A tryptophan on a β-strand, flanked by a short helix and a loop rich in aromatic and charged residues, marks this site on adenosylmethionine decarboxylase from the Patescibacteria group.

Target: MKNTWGKPRTKNFVLIRGKHLIIDAYGIKEKKLKNQRAIKKLLGGLPKKFKMRTLRQPAVAKVVSDKYYDWGISGFVMLYESHISLHTWPNEGYVAMDIYSCKDFNDKEIVKYLKKYWSCGKIKVKTILRG

Starting antibody Fv: VH: QVQLVQSGAEVKKPGSSVKVSCKASGGSDFFVKISWVRQAPGQGLEYLGWILPFHEFPKYNEKFKGRVTITADKSTSTAYMELSSLRSEDTAVYYCARTDLLSESGSPGEYWGQGTMVTVSS VL: DVVMTQSPLSLPVTLGQPASISCRSSQSLVFDPGNIRLYWFQQRPGQSPRRLIYKASNRDSGVPDRFSGSGSGTDFTLKISRVEAEDVGVYYCMQSLDQLQTFGQGTKLEIK

Structure prediction before any mutation:
Amino acid sequence: MKNTWGKPRTKNFVLIRGKHLIIDAYGIKEKKLKNQRAIKKLLGGLPKKFKMRTLRQPAVAKVVSDKYYDWGISGFVMLYESHISLHTWPNEGYVAMDIYSCKDFNDKEIVKYLKKYWSCGKIKVKTILRG
Amino acid sequence: QVQLVQSGAEVKKPGSSVKVSCKASGGSDFFVKISWVRQAPGQGLEYLGWILPFHEFPKYNEKFKGRVTITADKSTSTAYMELSSLRSEDTAVYYCARTDLLSESGSPGEYWGQGTMVTVSS
Amino acid sequence: DVVMTQSPLSLPVTLGQPASISCRSSQSLVFDPGNIRLYWFQQRPGQSPRRLIYKASNRDSGVPDRFSGSGSGTDFTLKISRVEAEDVGVYYCMQSLDQLQTFGQGTKLEIK
């Protein structure tokens, strides 16, 4: 929130904002998107890229529908400052990732790292400020 | 009810190109996969490739080595398959098929277009 | 590429008798126990393909219960318990294990 000059007590008091990095990556080899161990390692190591600390070990699970819906791996890591999550779609060469933190981080450096990690053909990124 | 309506039959000369359309109506346009499959007369089904129309991201069967181009127009909910450098062996019925990737009912080949006959002859 | 092999390619059947179609893949199609990436399609004369069975053994809505799918790993079977006249057509198995699907050659079912 931009505060240009007015400071009414109730209007002006906006608490800590977060930054939410939304990433969609495409054209990824199926094997990378199925690899639970590598994805767990990614989630455990990625916080270093934006100087955040993990609160718990990453959780990674193979996700399947008991009906028609096919999918791959879901992962989550809780940070002292927030979280990182991902969901892979191996058959479509696609991963959806969320990186949310109340502490600022270098978007461009994270995206550069993830482009290389996934060896993706296309990456789409959106940043949302929260608060 | 999801429906896939394809463009009409075409007669083409060897060496030319054909572009077949597949218009989707009903259902969600979000995160679907449109696949292209052909069938030569008296022959089986052959997979050409697919596209994620919302993301405009295609994947191709390498057998066709750059002769096939799959595109989409999100504003009209229409996918396209273009096959170039046509040969008589490309004479076939061309089908589009849809998979709804976020639906619990979505699995490969749930919905099919009516087919488009492409005849390649001199 | 995952190669799909069907047998027989031609299947003449007496009306009312059972029919069985085999499909074999060059790789296991098991993603996990509840997610076997094998599908069966029926193509009646002059029509588009219609999915009959998804994930090896699950019938699609509106498919008669005389159709059943079975198998795991690399070997799969489509069975019709009692063939009816409307069952004439070509049957295809298809894999969806990797990013590009492949079909079996097809099995043409005919009434003797």

Every structure and binding effect described here is computed, not measured. Antibody residues carry HC (heavy chain) or LC (light chain) and are numbered sequentially along each chain. Residues without a prefix are the target's. Each step mutates the working design, the best so far, which changes only where stated.

Problem: LC Arg37, in CDR-L1, forms a salt bridge with Asp70. What verdict would you give LC Arg37→Tyr?

Solution: Neutral; predicted binding is flat. The tyrosine packs against Trp71 and hydrogen-bonds to it, which may repay the lost bridge.

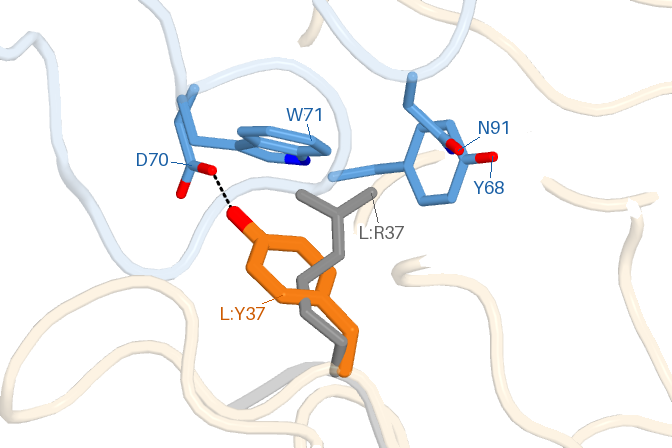
LC Arg37→Tyr with Tyr68, Asp70, Trp71 and Asn91; old side chains are gray, new ones orange and target residues blue. In every panel, a dashed line is a polar contact in that particular model; only those that persist from model to model count as bonds in the text.

Problem: HC Ser105, in CDR-H3, has no lasting contact, while LC Asp32, in CDR-L1, rests against Lys62 and Val64. Up, down or flat: predicted binding after HC Ser105→Phe/LC Asp32→Glu?

Solution: Flat. The phenylalanine grazes Lys67, and the glutamate keeps both neighbours while forming a salt bridge with Lys62. Competition from water may make that bridge worth little.

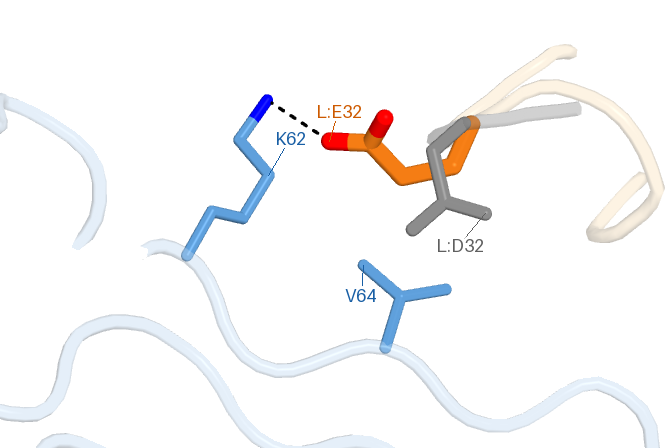
LC Asp32→Glu with Lys62 and Val64.

Problem: HC Lys33, in CDR-H1, lies against Glu92 in a salt bridge. Is my colleague right that HC Lys33→Tyr weakens predicted binding?

Solution: Yes, greatly. The variant cannot be placed reliably on the target, so its contacts are unknown. A bulky, neutral ring probably leaves Glu92 enclosed without a countercharge.

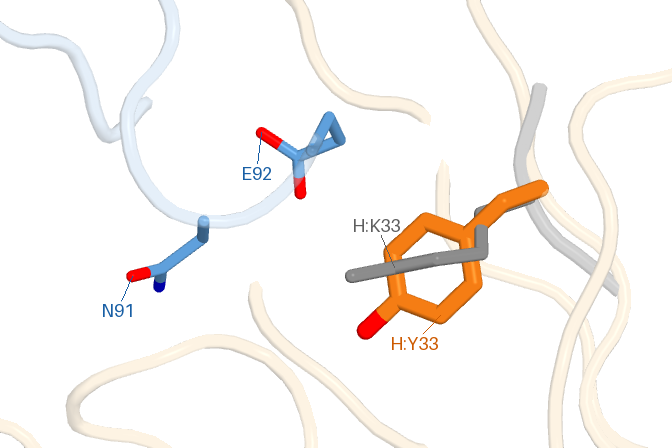
HC Lys33→Tyr, laid onto the earlier design's pose, with Asn91 and Glu92.

Problem: HC Ser107, in CDR-H3, makes no consistent contact. Does HC Ser107→His enhance predicted affinity?

Solution: Yes, and it joins the working design. The histidine packs against Tyr69, and HC His55 gains a backbone hydrogen bond to Lys124. The new ring probably reaches aromatic surface that serine cannot.

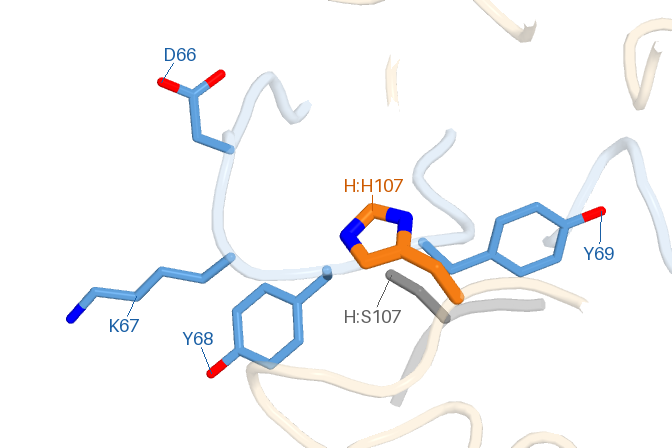
HC Ser107→His with Asp66, Lys67, Tyr68 and Tyr69.

Problem: LC Leu97, in CDR-L3, brushes Glu30 and Asn91. What is your verdict on LC Leu97→Ser?

Solution: Favourable; predicted binding rises, and the mutation is kept. Serine only grazes Glu30, but LC Arg37 gains a salt bridge to that residue and LC Asn35 a hydrogen bond to Asp70. A small, uncharged side chain may let these polar partners settle together.

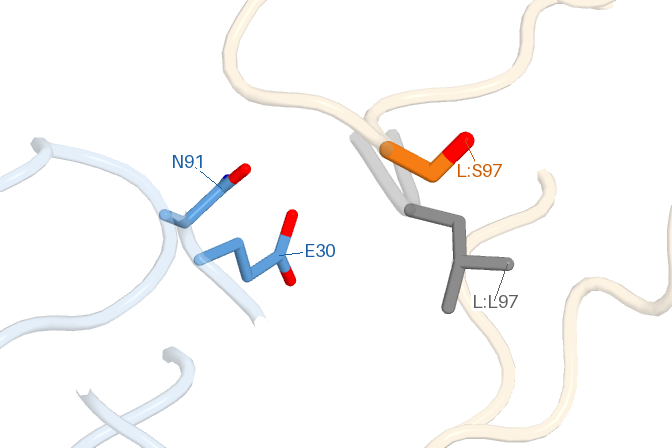
LC Leu97→Ser with Glu30 and Asn91.

Problem: HC Leu102, in CDR-H3, now just reaches Trp71. Up, down or flat: modelled binding after HC Leu102→Val?

Solution: Flat. Valine skims Tyr68 and Trp89. Contacts appear elsewhere with Lys67 and Asn91, while LC Asn35 loses its bond to Asp70. Neither hydrophobic side chain seems to contribute much.

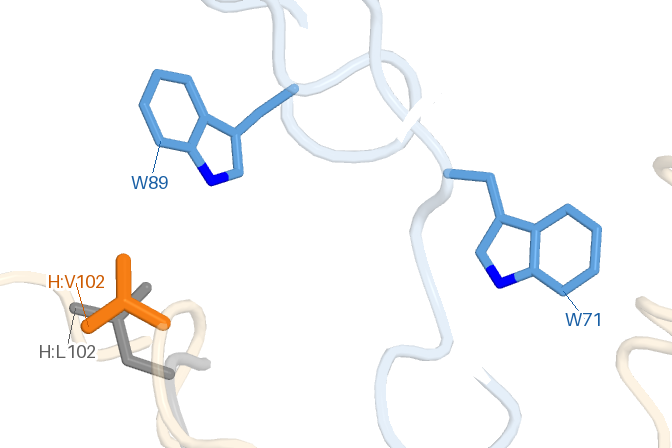
HC Leu102→Val with Trp71 and Trp89.

Problem: LC Pro33, in CDR-L1, lightly touches Val64. My colleague expects poorer binding from LC Pro33→Tyr. Do you agree?

Solution: Your colleague is right; predicted binding falls. Tyrosine packs against Lys62 and Val64, and the heavy chain gains contacts with Lys122, but hydrogen bonds to Asp70 and the backbone of Lys67 and Tyr68 disappear. Proline's rigidity may hold a loop shape that supports them.

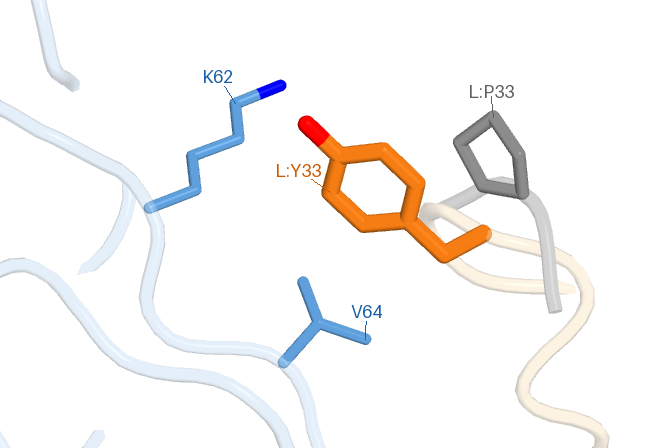
LC Pro33→Tyr with Lys62 and Val64.

Problem: LC Ser96, in CDR-L3, hydrogen-bonds to Asn91. Does LC Ser96→Gln enhance predicted affinity over the working design?

Solution: No, it is comparable. Glutamine keeps that bond and adds packing and a hydrogen bond with Tyr69. Immobilising a longer side chain may cancel the gain.

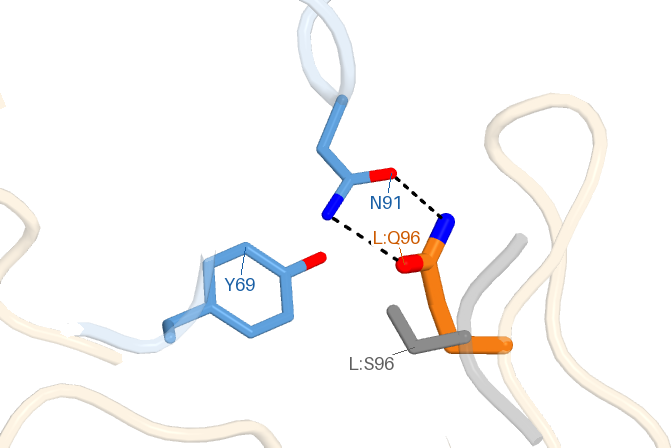
LC Ser96→Gln with Tyr69 and Asn91.

Problem: LC Phe31, in CDR-L1, leans on Glu30. How would you judge LC Phe31→Ser?

Solution: Neutral; computed binding holds level. Serine hydrogen-bonds to Lys34, while contacts come and go along the loop from Ser65 to Asp70. Polar bonding appears to substitute for the ring's packing.

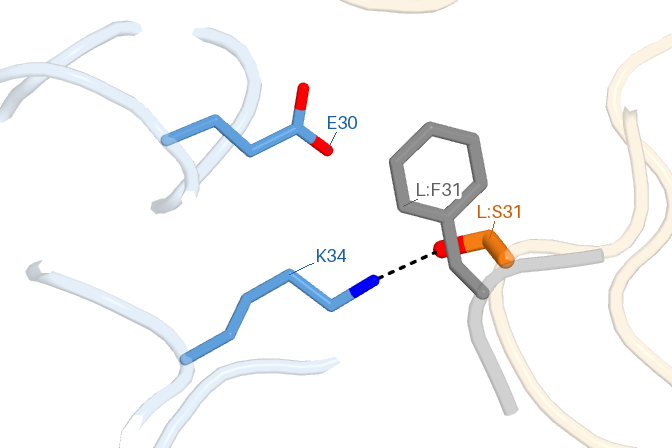
LC Phe31→Ser with Glu30 and Lys34.

Problem: LC Ser97 sits at the fringe of Glu30. Up, down or flat: predicted binding after LC Ser97→Asp?

Solution: Sharply down. Aspartate puts a negative charge beside Glu30, and hydrogen bonds to the backbone of Ser65 and Lys67 are lost. Repulsion probably outweighs new packing elsewhere against Tyr69 and Trp89.

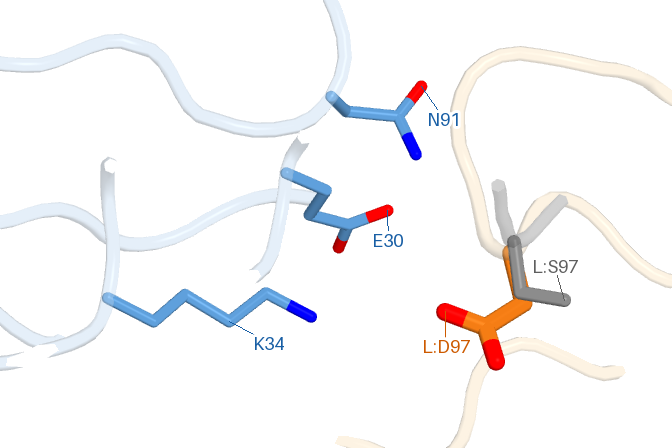
LC Ser97→Asp with Glu30, Lys34 and Asn91.

Problem: HC Phe31, in CDR-H1, packs against Trp89 and Tyr94. LC Asp98, in CDR-L3, makes a backbone hydrogen bond to Glu30 despite their like charges. Does HC Phe31→Met/LC Asp98→Asn lower predicted binding, as my colleague thinks?

Solution: No, it is comparable. Methionine keeps both aromatic partners, and asparagine keeps the bond without the charge. The contacts do not explain why removing this repulsion brings no net gain.

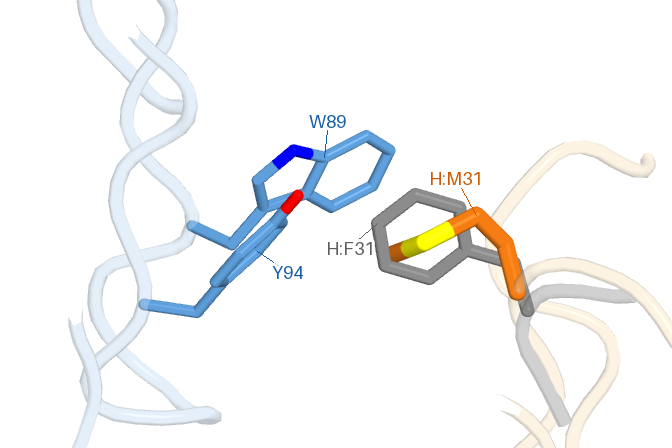
HC Phe31→Met with Trp89 and Tyr94.

Problem: HC Phe31 rests on Trp89 and Tyr94, while LC Arg37 forms salt bridges with Glu30 and Asp70 and touches Asn91. Does HC Phe31→Met/LC Arg37→Gln enhance modelled affinity?

Solution: No, it stays similar. Methionine contacts Trp89, and glutamine trades the bridges for packing against Trp71. New contacts elsewhere with Lys62 and Lys122 may compensate.

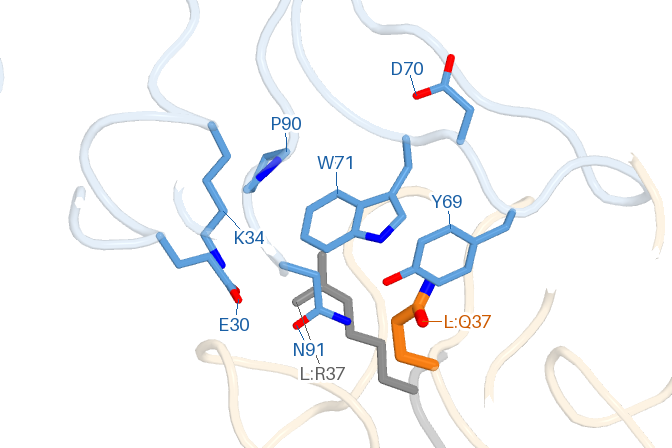
LC Arg37→Gln with Glu30, Asp70, Trp71, Asn91 and their neighbours.

Problem: LC Gly34, in CDR-L1, skims Ser65 and Asp66. What verdict would you give LC Gly34→Gln?

Solution: Neutral; predicted binding is flat. Glutamine packs against Val64 and HC Glu104 pairs with Lys67, but salt bridges to Lys62 and Asp70 break, apparently an even exchange.

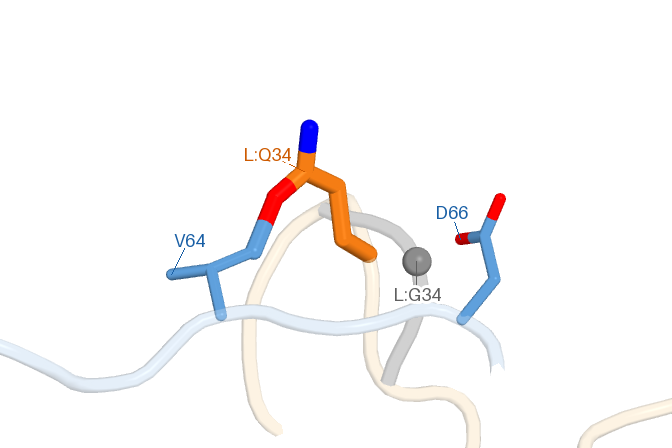
LC Gly34→Gln with Val64 and Asp66.

Problem: HC Phe31 still meets Trp89 and Tyr94, and HC Thr99, in CDR-H3, has no regular target partner. Up, down or flat: predicted binding after HC Phe31→Met/HC Thr99→Gln?

Solution: Up, and both are carried forward. Methionine retains both contacts, glutamine grazes Tyr69, and LC Asn35 loses its bond to Asp70. These changes do not explain the gain. The earlier neutral methionine pairs hint at a role for glutamine, but neither mutation is tested alone.

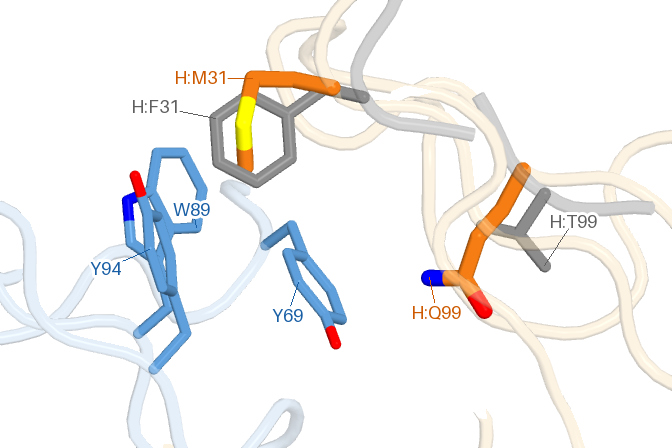
HC Phe31→Met/HC Thr99→Gln with Tyr69, Trp89 and Tyr94.

Problem: HC Leu52, in CDR-H2, presses on Glu92, and HC Ser103, in CDR-H3, brushes Tyr69 and Trp71. Is my colleague right to expect weaker binding from HC Leu52→Trp/HC Ser103→Tyr?

Solution: Yes, predicted binding drops. Tryptophan spans Trp89, Glu92 and Tyr94, while tyrosine skims Lys67 through Tyr69. HC Met31 loses Tyr94, and HC His107 loses Lys67 and Tyr68. Either large ring, or both, may displace useful neighbours.

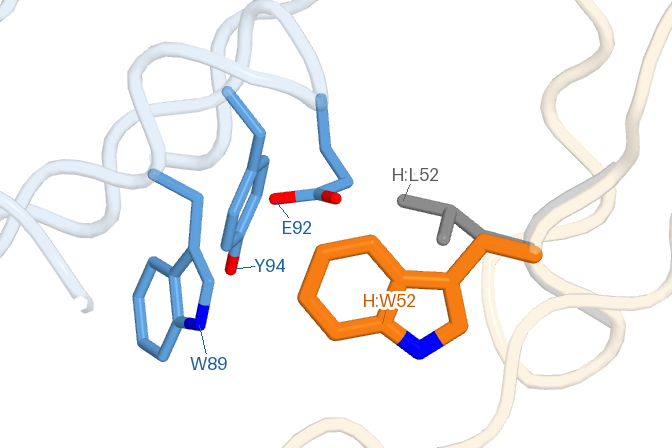
HC Leu52→Trp with Trp89, Glu92 and Tyr94.

Problem: HC Gly106, in CDR-H3, has only marginal contact with Tyr69. Does HC Gly106→Ser enhance computed affinity?

Solution: No, it is comparable. Serine remains just as peripheral, although HC Gln99 now packs against Tyr69. The added hydroxyl seems to find no target partner.

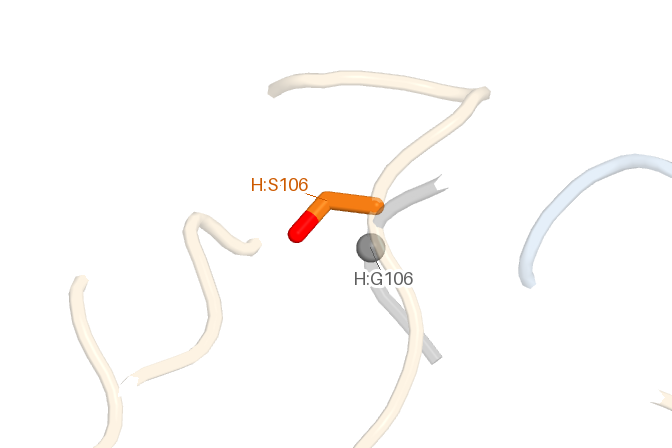
HC Gly106→Ser, with no target residue close enough to draw.

Problem: HC His55, in CDR-H2, lies against Tyr26 and Tyr94. What is your verdict on HC His55→Leu?

Solution: Unfavourable; predicted binding goes down. Leucine keeps both partners and adds a backbone hydrogen bond to Lys124. Contacts shift along the target's loop, where HC Leu101 loses its backbone bond to Trp71. A flat, polar ring may suit the tyrosines better, though the local contacts leave the cause unclear.

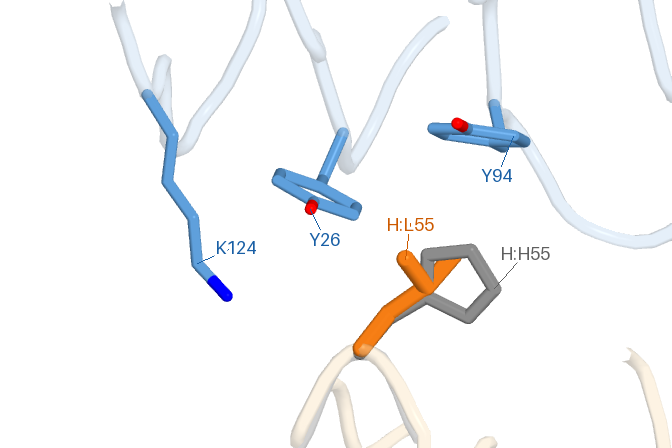
HC His55→Leu with Tyr26, Tyr94 and Lys124.

The best design in the series carries HC Phe31→Met/HC Thr99→Gln/HC Ser107→His/LC Leu97→Ser. It is predicted to bind far better than the start, with a confidently modelled interface.

Final design: VH: QVQLVQSGAEVKKPGSSVKVSCKASGGSDFMVKISWVRQAPGQGLEYLGWILPFHEFPKYNEKFKGRVTITADKSTSTAYMELSSLRSEDTAVYYCARQDLLSESGHPGEYWGQGTMVTVSS VL: DVVMTQSPLSLPVTLGQPASISCRSSQSLVFDPGNIRLYWFQQRPGQSPRRLIYKASNRDSGVPDRFSGSGSGTDFTLKISRVEAEDVGVYYCMQSSDQLQTFGQGTKLEIK

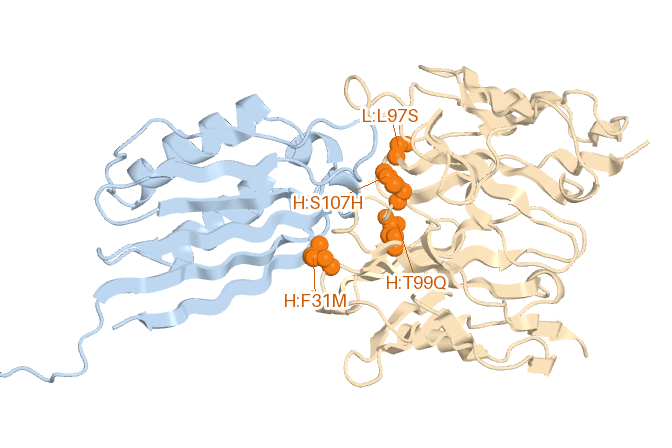
The final complex, with the target pale blue, the antibody pale orange and side chains differing from the start as orange spheres.

The predictions favour a binder that gives Glu92 a positive partner at HC Lys33, surrounded by packing from HC Trp50, HC Leu52 and HC Leu101. They favour histidine rings at HC 55, against Tyr26 and Tyr94, and at HC 107, against Tyr68 and Tyr69. Trp89 and Tyr94 accept hydrophobic phenylalanine or methionine at HC 31, and the best design pairs methionine with HC Gln99. Beside Glu30, small, uncharged serine does best at LC 97. LC Arg37 bridges Glu30 and Asp70, although neutral replacements that reach Trp71 appear to be tolerated.

The same predictions argue against replacing HC Lys33 with an aromatic, putting an acid at LC 97, or exchanging HC His55 for leucine. They also disfavour large rings at LC 33, or at HC 52 and HC 103 together, where extra packing comes with lost hydrogen bonds to the target's loop.